# Shaping a minibinder for a Psychrobacter DUF2007 protein

Our target was a DUF2007 domain-containing protein from Psychrobacter.

Target sequence: MTDQVDNWHKLARYDTNMQGELHANLLRNNDITVSLQPLSAMPGMNSGIVLWVQDTDLAQAQRILDSIDTDEASLPESDDDNGGTL

Starting binder: SPPDEEREERLMRKVFLRYLRKLMRETGIPYNEAYRIFYKASKTSKTAKELEKELEKIYKRYLAKQ

Every structure and outcome here was predicted by a model that scores interfaces; none was measured.

## 1. E6F and L17M

We began on the binder's first helix, where Glu6 grazed the target's Pro43 and Gly44, and Leu17 rested against target Leu22. Together, E6F and L17M left predicted binding about unchanged, so the starting design remained the current lead. Phe6 reached target Asn46, but Met17 only brushed Leu22 and binder Pro2 lost its contact, so gains and losses may have cancelled.

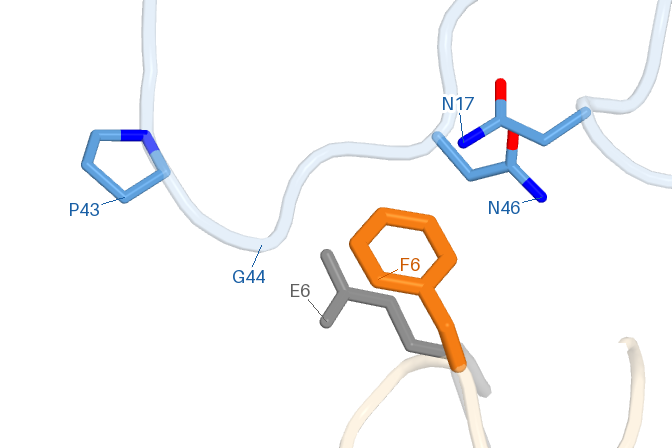
E6F, with the old side chain gray, the new one orange, and target Asn17, Pro43, Gly44 and Asn46 blue. The close-ups each come from a single predicted structure, whose polar contacts are dashed; only those that persist from model to model count as bonds in the text.

## 2. E33R and K40R

On the binder's second helix, Glu33 had no lasting contact, while Lys40 formed a salt bridge with target Asp71. Changing both to arginine was predicted to strengthen binding, and this mutant became the current lead. Neither arginine held steadily to the target, so the contacts did not explain the gain.

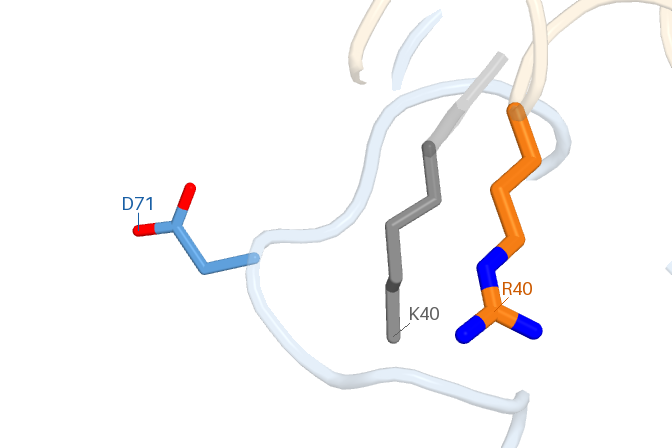
K40R beside target Asp71.

## 3. F16Y and S42N

Binder Phe16 lay against target Leu22, and Ser42 skimmed target Met18, Gln19 and Leu22. With F16Y and S42N, the design was expected to be a far weaker binder. The model could not place it reliably. A hydroxyl at a greasy contact, or extra bulk at position 42, could have been responsible.

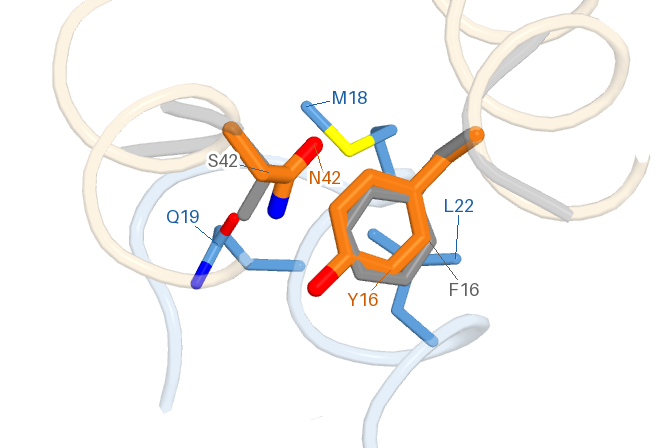
S42N and F16Y laid onto the earlier pose, near target Met18, Gln19 and Leu22.

## 4. Y35F and I37L

Binder Tyr35 sat among target Leu22, His23, Leu26 and Ile68, hydrogen bonding to His23 and the nearby backbone; Ile37 had no stable partner. The Y35F and I37L mutant was superior by the score and was carried forward. Phe35 kept Leu22, Leu26 and Ile68 without the hydrogen bonds, while Leu37 stayed uninvolved. This hydrophobic patch probably preferred a plain ring, although neither substitution was tested alone.

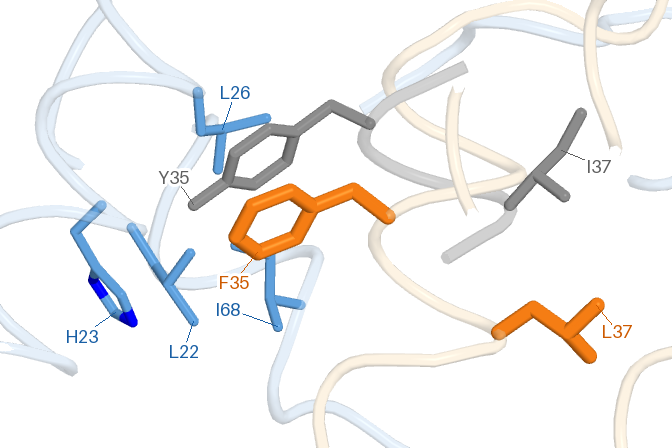
Y35F and I37L with target Leu22, His23, Leu26 and Ile68.

## 5. F35Y and S42W

Next, F35Y returned the hydroxyl to that patch, and S42W replaced a serine whose backbone hydrogen bonded to target Gln19. Predicted binding weakened sharply, and no dependable pose emerged. Since earlier designs had accommodated Tyr35, the bulky tryptophan seemed the likelier cause.

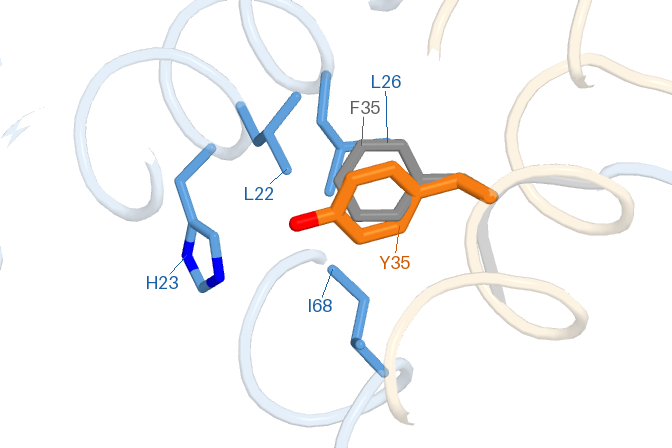
F35Y overlaid on the earlier pose, among target Leu22, His23, Leu26 and Ile68.

## 6. Y39H

Binder Tyr39 hydrogen bonded to target Gln19 and His23 and leaned on His23 and Ile68. What did histidine do here? Y39H was predicted to boost binding, giving us a new current lead. His39 kept the packing without those hydrogen bonds, and binder Arg40 gained a salt bridge to target Asp71. Perhaps the smaller ring let the helix settle more comfortably.

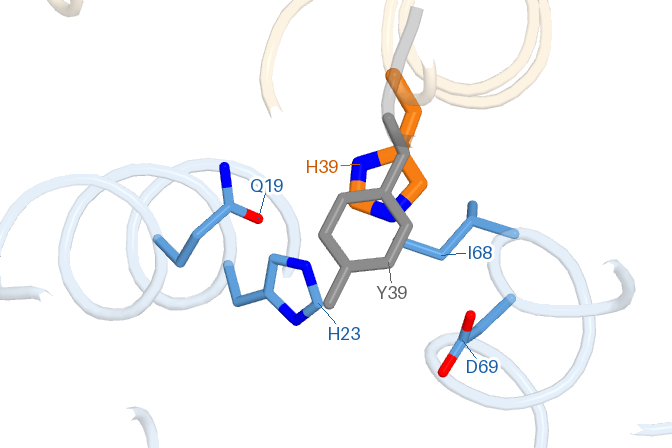
Y39H with target Gln19, His23, Ile68 and Asp69.

## 7. R13F and F16E

Binder Arg13 and Phe16 both covered target Leu22, with the arginine also touching target Glu21. After R13F and F16E, the mutant was much less likely to bind, by the model. Its placement was uncertain. Putting a charge against leucine was a plausible cost, though Phe13 may have contributed.

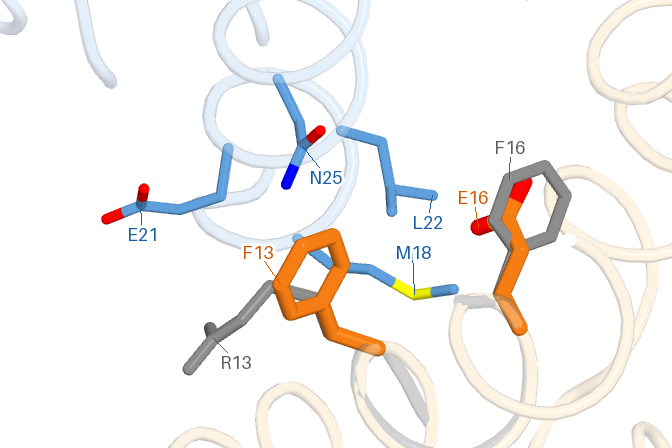
R13F and F16E on the earlier pose, with target Met18, Glu21, Leu22 and Asn25.

## 8. R21Q and N32I

Binder Arg21 made no persistent contact, whereas Asn32 hydrogen bonded to target Asn30. Combining R21Q with N32I was predicted to diminish binding. Gln21 remained unengaged, and Ile32 met target Leu26 and Ile68. That hydrophobic contact apparently failed to repay the lost hydrogen bond.

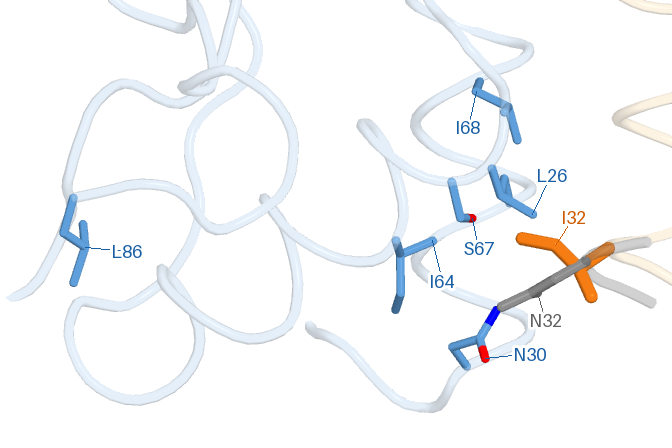
N32I near target Leu26, Asn30 and Ile68.

## 9. Y31M and R40Q

Binder Tyr31 hydrogen bonded to target Asn25 and lay across Leu26 and Asn29, while binder Arg40 paired with target Asp71. The mutant carrying Y31M and R40Q was inferior by the score. Met31 preserved the packing, but the hydrogen bond and salt bridge were gone, and either loss might have mattered.

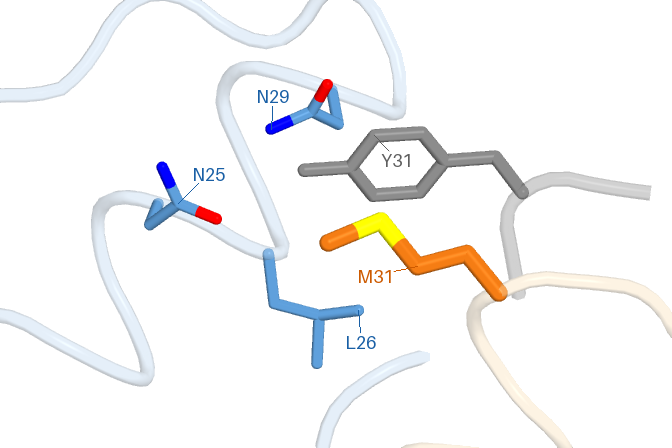
Y31M against target Asn25, Leu26 and Asn29.

## 10. K43H

Binder Lys43 formed a salt bridge with target Asp69. On its own, K43H was predicted to weaken binding. His43 touched target Gln19 instead, suggesting that this position needed lysine's reach and positive charge to engage the aspartate.

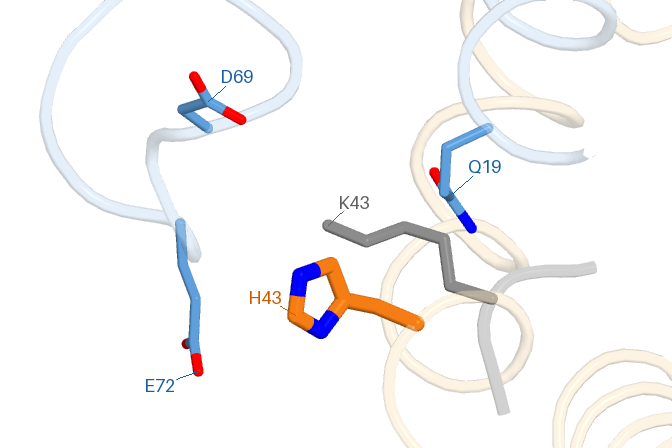
K43H with target Gln19, Asp69 and Glu72.

## 11. Y31H and R40M

Y31H and R40M revisited the binder's links to target Asn25 and Asp71. The result was expected to be a weaker binder. His31 still lay on target Leu26 and Asn29, but both polar links disappeared, and binder His39 slipped off target His23. Keeping a ring at position 31 seemed insufficient to offset these losses.

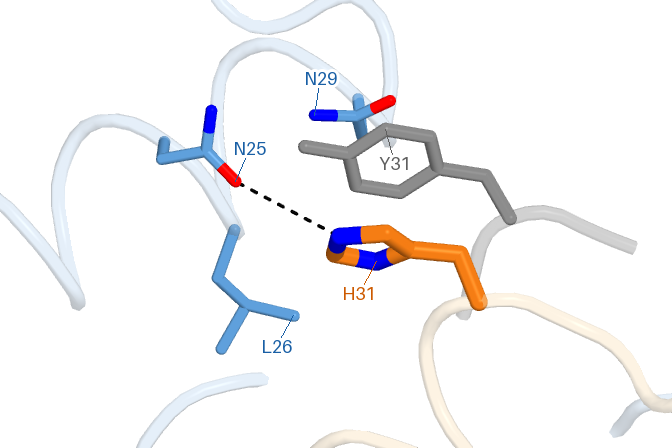
Y31H beside target Asn25, Leu26 and Asn29.

## 12. M12I and F16H

Binder Met12 nestled against target Met18, as Phe16 did against target Leu22. The model made binding far less likely with M12I and F16H, and offered no trustworthy arrangement. Once more, a more polar residue at position 16 was a suspect, but so was the branched isoleucine.

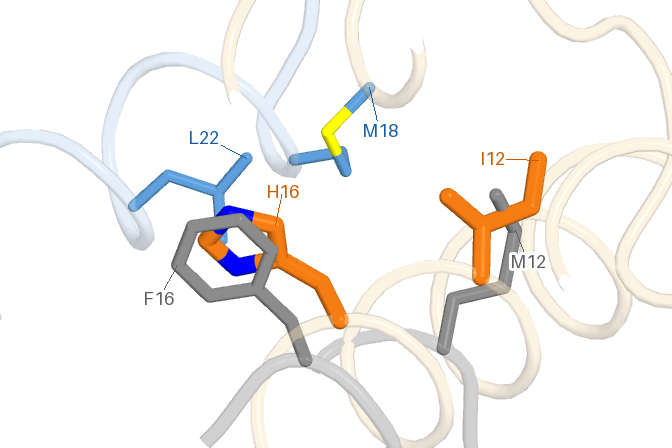
M12I and F16H with target Met18 and Leu22.

## 13. H39T and S42A

Binder His39 contacted target His23 and Ile68, and Ser42 hydrogen bonded to target Gln19 through both backbone and side chain. H39T with S42A scored about level, so the current lead stayed. Thr39 scarcely reached Ile68, and Ala42 retained the backbone bond. Neither the ring nor the serine hydroxyl appeared essential.

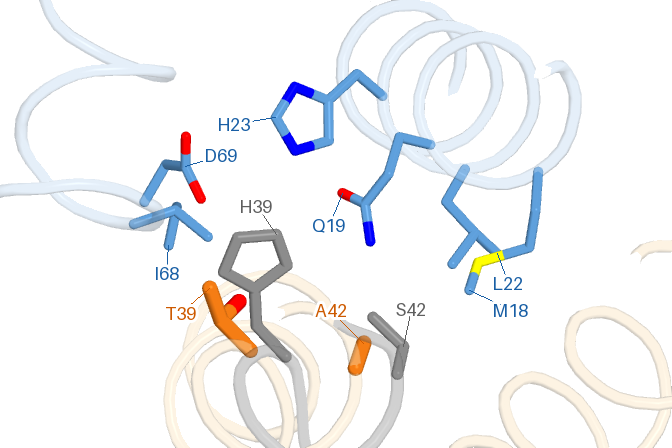
H39T and S42A near target Gln19, His23 and Ile68.

## 14. S42E

Here Ser42, the binder's partner for target Gln19, changed alone. S42E was predicted to diminish binding greatly. Glu42 pressed against target Met18 and Leu22, and the Gln19 bonds vanished. Binder Glu9 also lost its bond to the Met18 backbone, and His39 its packing with target His23. A larger, charged side chain probably fitted poorly in this tight, greasy spot.

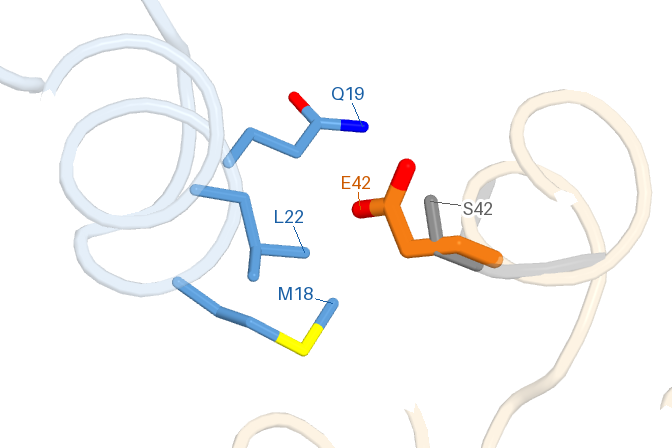
S42E among target Met18, Gln19 and Leu22.

## 15. N32W and F35Y

Binder Asn32 bonded to target Asn30, while Phe35 sat among target Leu22, His23, Leu26 and Ile68. N32W and F35Y made a far inferior mutant by the score, with no convincing pose. Tryptophan may have crowded the interface, compounding any cost of the restored hydroxyl.

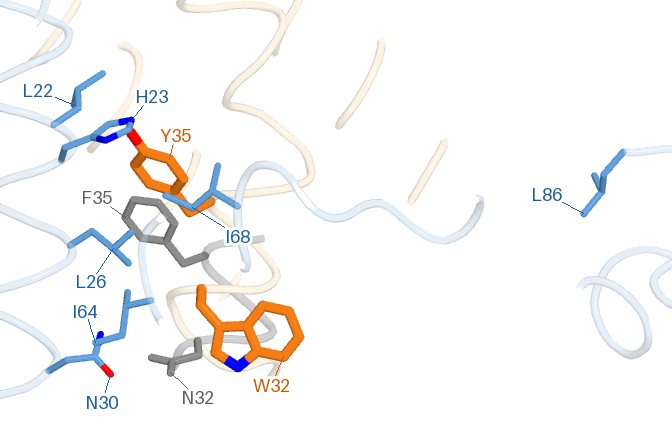
F35Y and N32W with target Leu22, His23, Leu26, Asn30 and Ile68.

## 16. P30K and F35V

P30K changed a binder loop residue with no regular target contact, and F35V replaced the ring on that same hydrophobic patch. The model expected a much weaker binder and could not settle on its position. Valine was probably too short to span the patch, though losing proline might also have disturbed the loop.

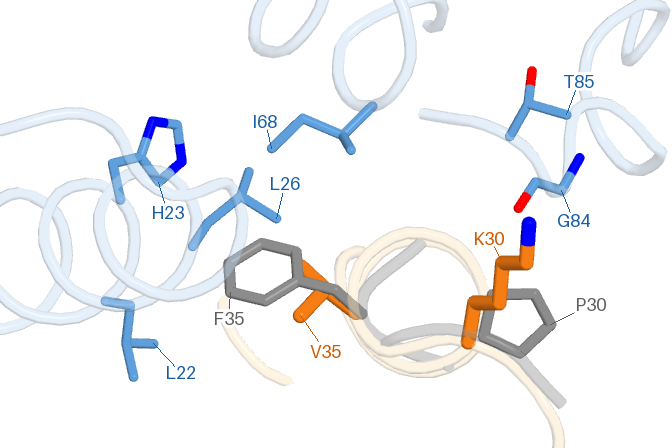
F35V and P30K superposed on the earlier pose, near target Leu22, His23, Leu26 and Ile68.

## 17. R13V and L17N

Binder Arg13 lay along target Glu21 and Leu22, and binder Leu17 also touched Leu22. R13V and L17N were predicted to strengthen binding, and both were kept. Val13 covered target Met18 and Leu22, while Asn17 just grazed target Asn25. Binder His39 gained hydrogen bonds to target Gln19 and His23, although Tyr31 lost its bond to Asn25. Compact hydrophobic packing may have helped, but the credit could not be divided.

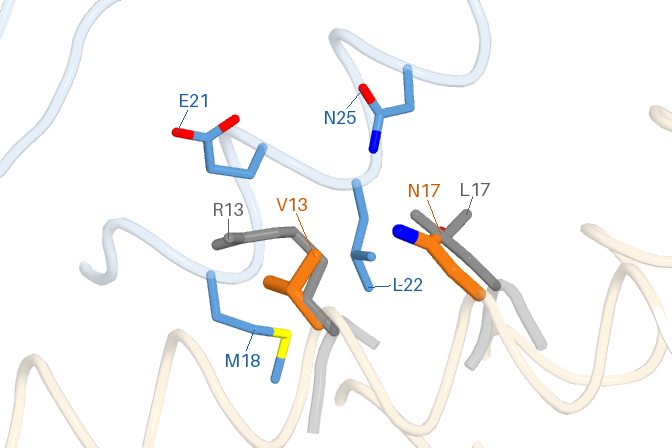
R13V and L17N with target Met18, Glu21, Leu22 and Asn25.

## 18. H39L

Binder His39 now hydrogen bonded to target Gln19 and His23 while also contacting Ile68. H39L made little difference to predicted binding and was not adopted. Leu39 only skimmed those residues and target Asp69. The earlier gain here may therefore have owed more to shedding tyrosine's bulk than to histidine's bonds.

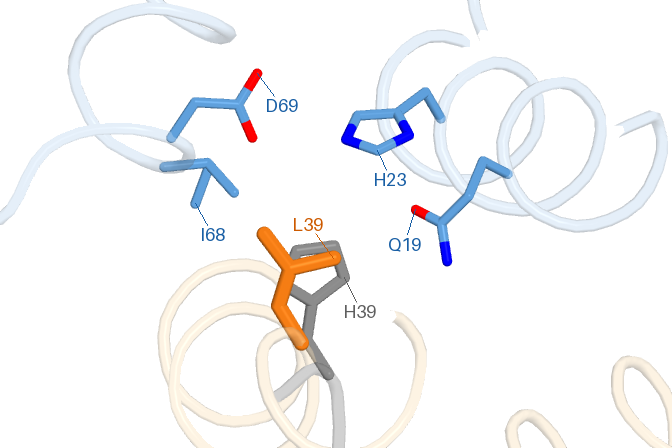
H39L beside target Gln19, His23, Ile68 and Asp69.

## What this target asked of a binder

The best design was mutant 17, carrying R13V, L17N, E33R, Y35F, I37L, Y39H and K40R. It was predicted to bind far more strongly than the start, with a confidently modelled interface.

Final binder: SPPDEEREERLMVKVFNRYLRKLMRETGIPYNRAFRLFHRASKTSKTAKELEKELEKIYKRYLAKQ

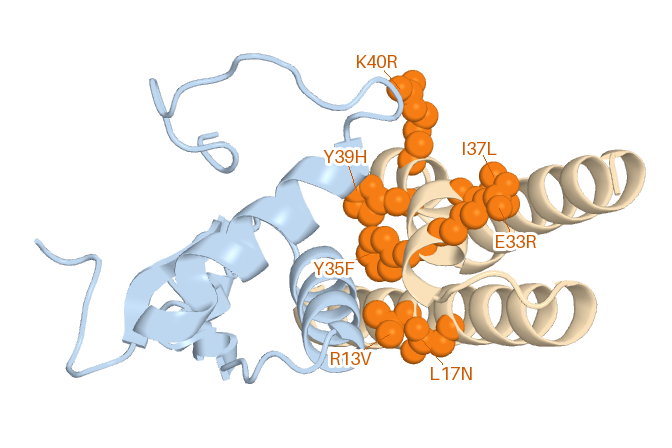
The final complex, with the target pale blue, the binder pale orange and the substituted side chains as orange spheres.

The predictions favored a hydrophobic center: binder Met12, Val13 and Phe16 over target Met18 and Leu22, and binder Phe35 across target Leu22, Leu26 and Ile68, with Arg36 also resting on that isoleucine. Around it, they favored polar partners: binder Glu9 for the target backbone at Asn17 and Met18, Asn32 for target Asn30 and, most directly tested, a positive Lys43 for target Asp69. On the binder, Tyr31 and Arg40 scored best when retained, position 39 accepted several residues smaller than tyrosine, and position 42 suited serine or alanine.

The predictions argued most strongly against bulk or charge at binder position 42. On evidence from paired substitutions only, they also discouraged polarity at 16, hydrophobic replacements at 32, and a hydroxyl or a short side chain at 35.